# Tuning a minibinder for a helix-turn-helix regulator

The target is a helix-turn-helix transcriptional regulator from Actinomycetes, possibly just one domain of it.

Target sequence: MNESDQDRCPCRPLLDRLGDRWSVLLLVTLQEGPAHYGDLLRRIGDISRKILAQTLRSLERDGLVIRTVLADSVVKVRYELSPLGHSLAEPLSAIRSWIDDHQPTVEAHQRAYDARTDDPGVTELRRRRATPARPAVPPRGSFGSTAGSTRVPSMV

Starting binder, 67 residues: NPLTKEEVKKKLEDLFSDYKGKKYTPEELQIVANEMVSKIMKFIAENPDLSDSDTDDAFAALKSMYQ

Modelled complex:
Amino acid sequence: MNESDQDRCPCRPLLDRLGDRWSVLLLVTLQEGPAHYGDLLRRIGDISRKILAQTLRSLERDGLVIRTVLADSVVKVRYELSPLGHSLAEPLSAIRSWIDDHQPTVEAHQRAYDARTDDPGVTELRRRRATPARPAVPPRGSFGSTAGSTRVPSMV
Amino acid sequence: NPLTKEEVKKKLEDLFSDYKGKKYTPEELQIVANEMVSKIMKFIAENPDLSDSDTDDAFAALKSMYQ
């Protein structure tokens, strides 16, 4: 961990937020409309309740998300993007679209690089269908599967 | 070491003890409910062993505040 002067960039705290996959996923999810806490837990899937609660508290503290508590006969807790949150979710959606469009190309470049550069102990991938260290696993190049990986939904 | 239903109930009762038995106007109830939800979200964030049922019970415990 480094606490040097380079951590004093004024943009760093928000950039760190944008590097947090759960924050990004919540902002993009809420761009579709307000959602209750339980709905978010179900829709995101692999997020733990602890992480969801922590992330929602952070986004609320940042002013990106508004919590509304409806105290009628039953307490309902609803989250939605603030105007500031919408202004951030829009460019994030554009970045997600770029990822959807270009992830296969990026992966092709990664494979070509790996085959040329730094795997003296690994058989070249263009001669083998799978790496020697692992069984073949389908690529995770599309979003739309749950959980634990940063995958773009394939709803389109 | 998951908390039992009784342990979760007791912790929630302790968390809300200052609110129990009080009457609120609708406007006051919105403020109090907001504060209690903040406490529930903190409780969830600090207790990683809660089940989905325990989480649902935490939010349901606020129902007694409408009386």

The site spans a helical face, including target Y37, R49, K50, A53 and R57, and two strands with their connecting loop, from R67 to Y79. All structures and binding effects here are computed, not measured, and may be mistaken.

Mutations always belong to the binder. Each mutant is built on, and compared with, the best design so far, called the reference.

## 1. L50H/K63Q/Y66M

Problem: Loop residue L50 makes a backbone hydrogen bond to target R49. In helix 3, K63 has no steady partner, while Y66 lies along target A71 to V75 and bonds to D72's backbone. What does replacing them do?

Solution: Predicted binding is stronger, and this mutant becomes the reference. H50 loses its contact and M66 keeps only target V75, but Q63 packs against target V74 and V75 and hydrogen-bonds to the S73 and V75 backbones. Its amide plausibly outweighs the losses.

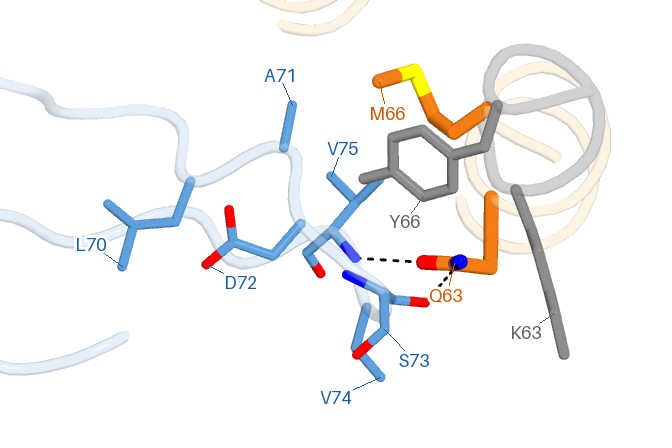
Y66M and K63Q beside target L70 to V75, with old side chains gray, new ones orange and target residues blue. Here and below, any dashes link polar atoms that lie close in one sampled model; the discussion ignores those that don't recur across predictions.

## 2. Q30K/S38D/Q63K/M66Y

Problem: In helix 2, Q30 hydrogen-bonds to the target's V69 backbone and S38 to its R67. Q63 and M66 meet target V75. How does this exchange fare?

Solution: The modelled interface deteriorates. D38 forms salt bridges with target R57 and R67, and Y66 reaches A71, but K30 and K63 lose the backbone bonds. Those glutamine bonds may matter more than the added charge pairs.

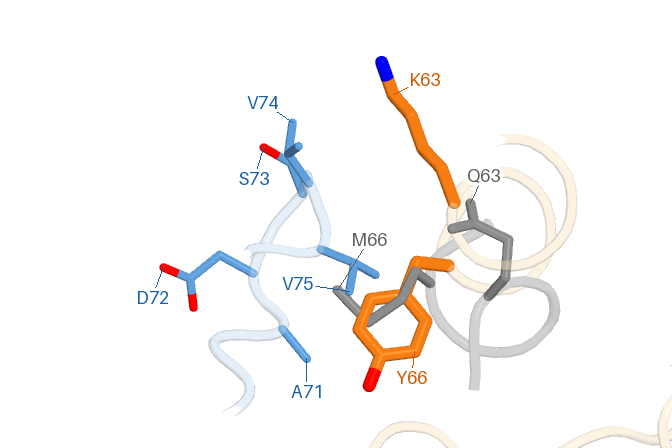
M66Y and Q63K near target A71 to V75.

## 3. V37F/A45H

Problem: In helix 2, V37 rests on target R67, V69 and V77. A45 touches target A53 and Q54, bonding to the latter through its backbone. What happens with rings at both positions?

Solution: The pair is computed to be highly unfavorable. No reliable binding geometry emerges, so contacts cannot identify the cause.

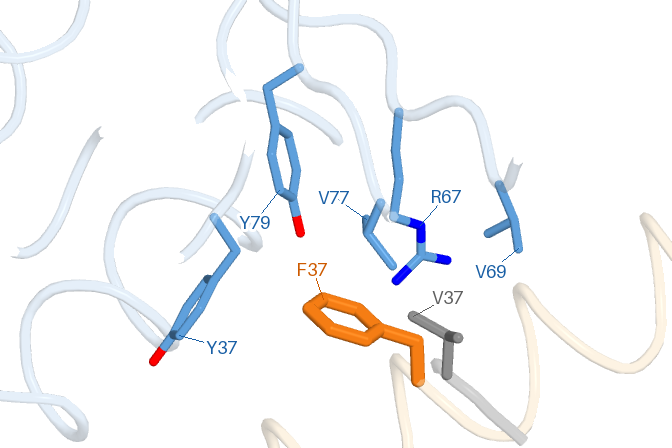
V37F among target Y37, R67, V69, V77 and Y79.

## 4. L29K/K42E/A45H

Problem: In helix 2, L29 now has no steady partner, K42 leans on target R57, and A45 meets target A53 and Q54. How does this trio compare?

Solution: It scores far below the reference. E42 forms a salt bridge with target R57, H45 packs against that arginine, and K29 grazes target A71. The binder gains bonds to target R49 and K50, while its N34, M41 and I44 each lose a contact. These mixed changes do not explain so large a drop.

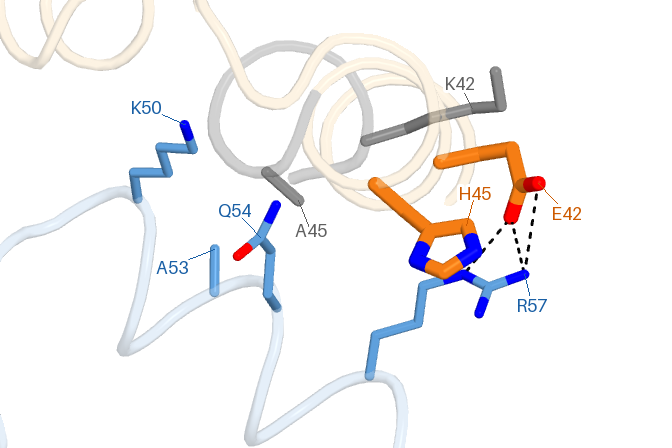
A45H and K42E beside target K50, A53, Q54 and R57.

## 5. S38E/M41D/I44S/A45E

Problem: S38 bonds to target R67, while M41, I44 and A45 surround target A53, with M41 also reaching Y37 and R57. What do polar and acidic replacements do?

Solution: Predicted binding is much weaker, with no dependable placement. Acids might complement the nearby arginines, but stripping nonpolar cover from target A53 probably costs more.

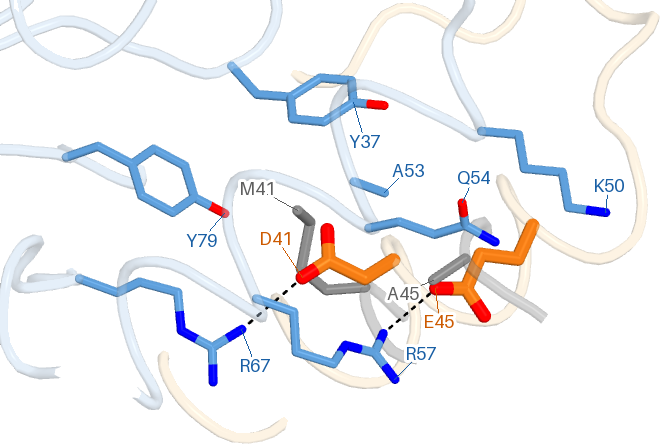
M41D and A45E near target Y37, A53, R57 and R67.

## 6. V37W/A45Y/M66E

Problem: V37 sits on the target's strands, A45 by its A53 and Q54, and M66 on its V75. What follows from two aromatics and an acid?

Solution: The mutant is far inferior by the score and has no settled pose. Tryptophan may be too bulky, or glutamate a poor partner for valine, but neither is tested alone.

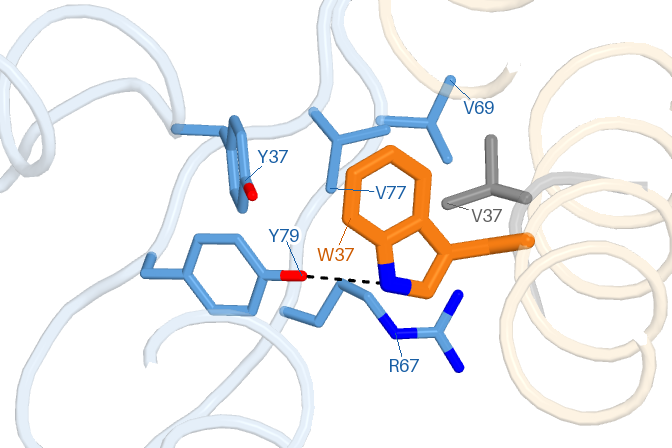
V37W among target Y37, R67, V69 and V77.

## 7. M41Y/K42E/I44E/M66Y

Problem: M41 and I44 share target A53, K42 touches target R57, and M66 touches target V75. How does the interface respond?

Solution: The modelled interface deteriorates sharply, leaving the binder's position uncertain. A rigid ring and a charge may fit around target A53 less well than two aliphatic side chains.

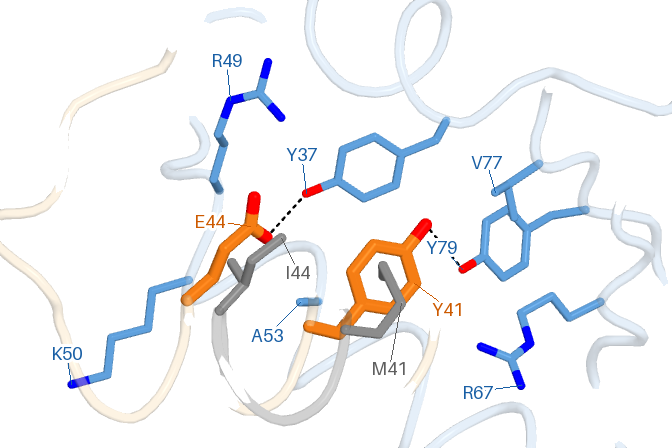
M41Y and I44E near target Y37, R49, K50 and A53.

## 8. A33T/D56A

Problem: A33 in helix 2 brushes target V69 and A71, and D56 in helix 3 brushes target R49. What does altering these light contacts do?

Solution: The change is computed to be unfavorable. T33 remains a marginal contact, A56 has no partner, the binder shifts, and its T55 leaves target R49. Removing an acid near that arginine may contribute.

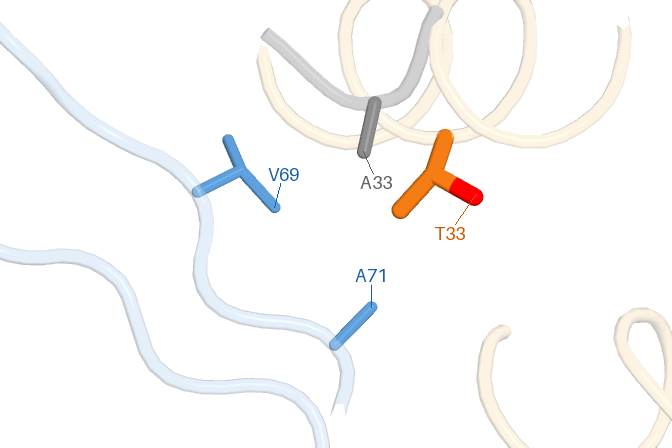
A33T beside target V69 and A71.

## 9. Q30K/N34Y/V37T/K42R

Problem: Q30, N34 and V37 run along target R67 and V69, the first two making hydrogen bonds, while K42 meets target R57. How do these substitutions fare?

Solution: They score far below the reference, without a credible docking. Losing both amides could loosen the hold on the strand, and binder R42 keeps a positive charge by target R57.

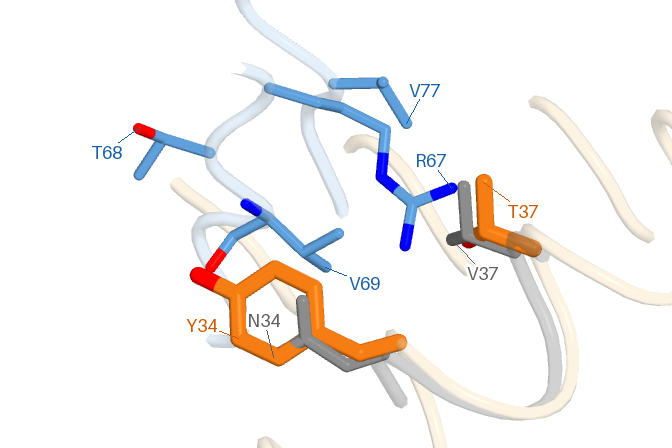
V37T and N34Y, overlaid on the reference pose, near target R67, T68, V69 and V77.

## 10. A33E/D52F

Problem: A33 skims target V69 and A71. D52 in helix 3 forms a salt bridge with target R49. What is the effect of changing both?

Solution: Predicted binding is far weaker, and no pose is trustworthy. Phenylalanine cannot make the salt bridge, and E33 would bring charge to a nonpolar patch; either could be responsible.

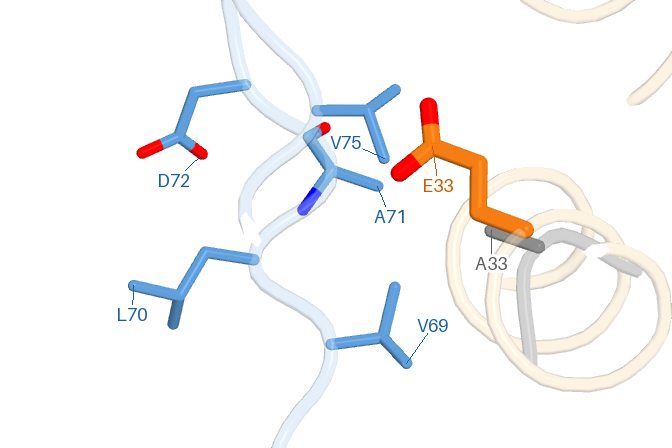
A33E, overlaid on the reference pose, near target V69 to D72 and V75.

## 11. A33M/S38N/M41P/F59Y

Problem: A33 grazes target V69, S38 bonds to target R67, and M41 covers target Y37, A53 and R57. F59 in helix 3 lightly touches target V77. What do these replacements bring?

Solution: The result is far inferior by the score, with no convincing complex. Proline is a natural suspect, since it removes methionine's packing and tends to disrupt helices.

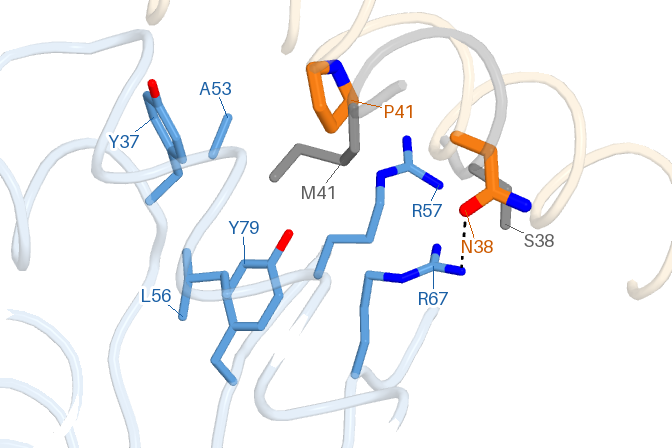
M41P and S38N near target Y37, A53, R57 and R67.

## 12. A45D/N47R/Q63H

Problem: A45 meets target A53 and Q54, loop residue N47 skims target K50, and Q63 bonds to the target's S73 and V75 backbones. How does this combination compare?

Solution: It is computed to be very unfavorable and yields no reliable pose. Histidine may not reproduce glutamine's bonds, and R47 could repel target K50.

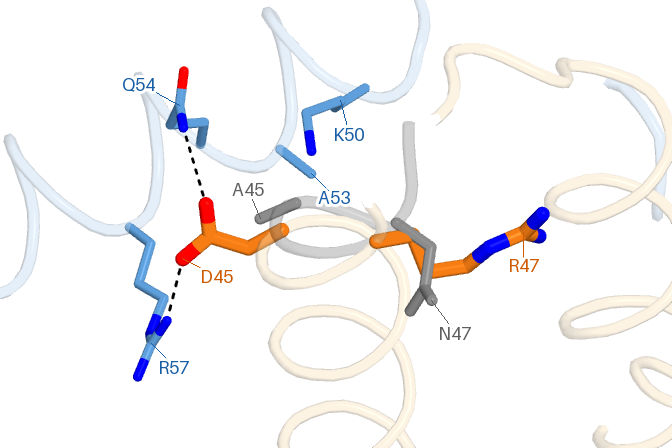
A45D and N47R beside target K50, A53, Q54 and R57.

## 13. V37H/M41Y/N47R

Problem: V37 lies on the target's strands, M41 on its helical face, and N47 near its K50. What happens with two polar rings and an arginine?

Solution: The modelled interface deteriorates greatly, with no well-defined docking. The rings may bury polar groups where nonpolar side chains sat, though R47 could also contribute.

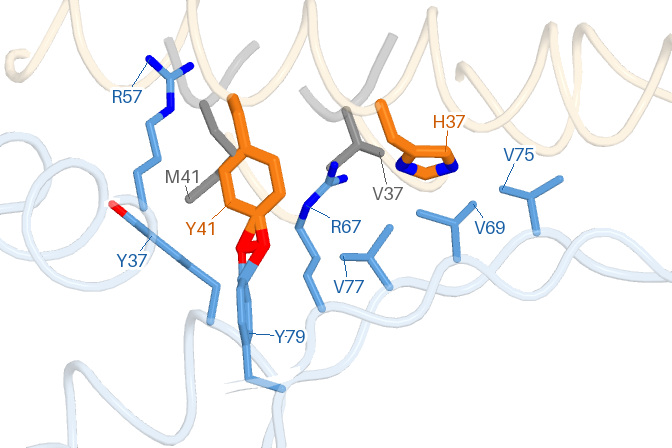
M41Y and V37H near target Y37, R57, R67, V69 and V77.

## 14. L29K/V37F/H50L/T55I

Problem: L29 and H50 lack steady partners. V37 contacts target R67, V69 and V77, and T55 in helix 3 contacts target R49. Where does this set land?

Solution: It scores above the reference and replaces it. F37 packs against target R67, V77 and the terminal V156, while I55 spans target R49 and K50. K29 only grazes target A71, and L50 stays free. Binder Q30 gains packing on target L70 and A71, though I44 and A45 lose contacts.

Larger nonpolar side chains plausibly cover the hydrocarbon stems of the target's basic residues better. Since V37F also appears in mutant 3, its effect seems to depend on its companions.

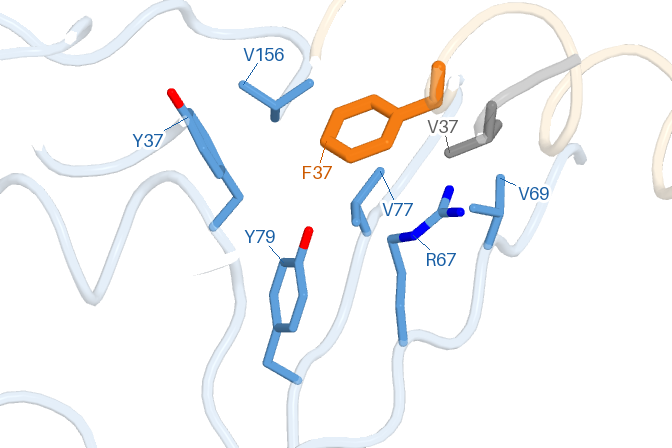
V37F among target Y37, R67, V69, V77, Y79 and V156.

## 15. D18E/M66F

Problem: D18 in helix 1 has no steady target contact, and M66 rests on target V75. What difference does this pair make?

Solution: Predicted binding is about the same, so the reference stays. E18 remains uninvolved and F66 also packs on target V75, suggesting that either hydrophobic side chain serves.

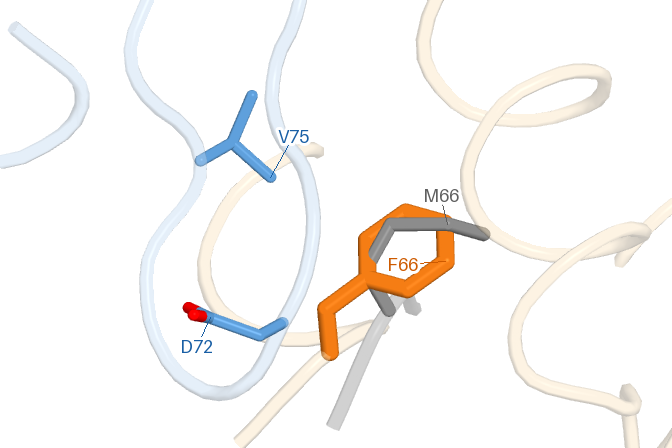
M66F beside target D72 and V75.

## 16. K42E/A45H

Problem: K42 leans on target R57, and A45 now only brushes target Q54 and R57. What do these mutations do in this background?

Solution: The modelled interface improves, and both are carried forward. E42 forms a salt bridge with target R57 and H45 packs against it, although binder M41 leaves target Y37 and F59 leaves the target's tail. Swapping repulsion for attraction probably helps. Yet this design differs from mutant 4 only by V37F/H50L/T55I, so the benefit appears to depend on that background.

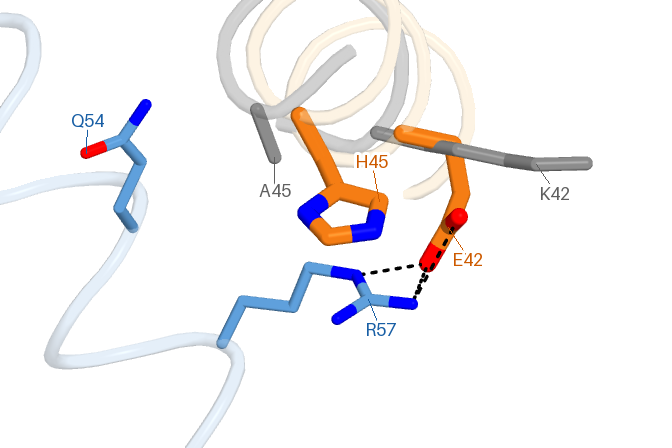
K42E and A45H beside target Q54 and R57.

## 17. F37K/I44Y/D49Q

Problem: F37 packs on target R67 and V77, I44 on target K50 and A53, and loop residue D49 skims target K50. How does replacing them turn out?

Solution: Predicted binding is much weaker, with no reliable placement. Lysine would put positive charge beside target R67, and tyrosine may crowd target A53.

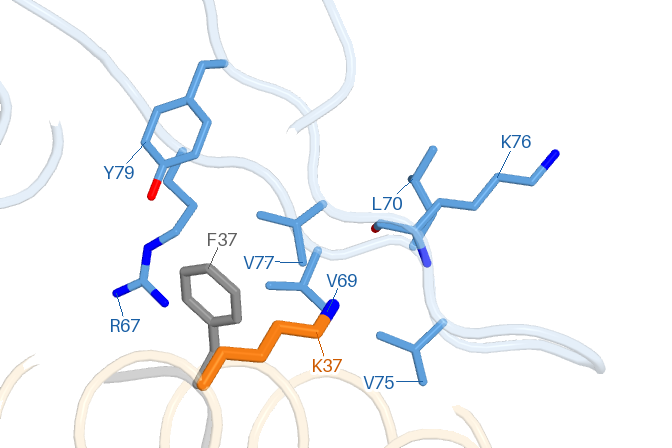
F37K, overlaid on the reference pose, near target R67, V69, V75 and V77.

## 18. K29L/F37Y/D52G

Problem: K29 brushes target A71 and D72, F37 covers target R67 and V77, and D52 pairs with target R49. What is the outcome here?

Solution: The mutant is far inferior by the score, and its pose is unresolved. Glycine removes the salt bridge and may destabilize helix 3, while the added hydroxyl at binder position 37 may lack a partner.

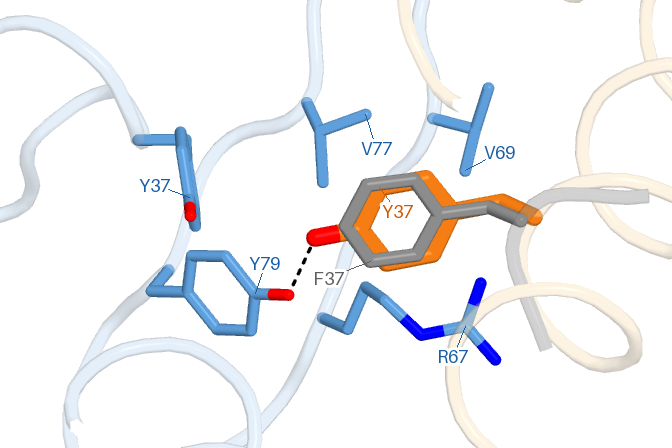
F37Y near target Y37, R67, V69, V77 and Y79.

## What the target wants

The best design is mutant 16, which scores far above the start and has a confidently predicted interface. It carries L29K/V37F/K42E/A45H/T55I/K63Q/Y66M.

Final sequence: NPLTKEEVKKKLEDLFSDYKGKKYTPEEKQIVANEMFSKIMEFIHENPDLSDSDIDDAFAALQSMMQ

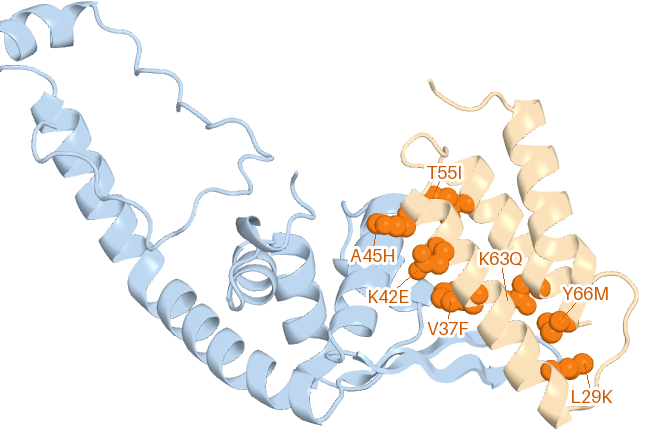
The final complex, with the target pale blue, the binder pale orange and side chains that differ from the start as orange spheres.

The predictions favor a nonpolar center: binder F37 on target R67 and V77, M41 and I44 around target A53, I55 along target R49 and K50, and F59 on target Y37. Methionine or phenylalanine at binder position 66 covers target V75.

Around this center, they favor neutral hydrogen bonders, with binder Q30 and Q63 reaching the target's backbone at A71 and V75, and N34 and S38 meeting its R67. Acids complement the other arginines: binder D52 and D56 pair with target R49, and E42, supported by H45, pairs with target R57.

They argue against charged or polar replacements at binder positions 37, 41 and 44, proline in helix 2, and losing D52 or the two glutamines. These lessons are inferences from grouped mutations, and the same mutation can score very differently in another background.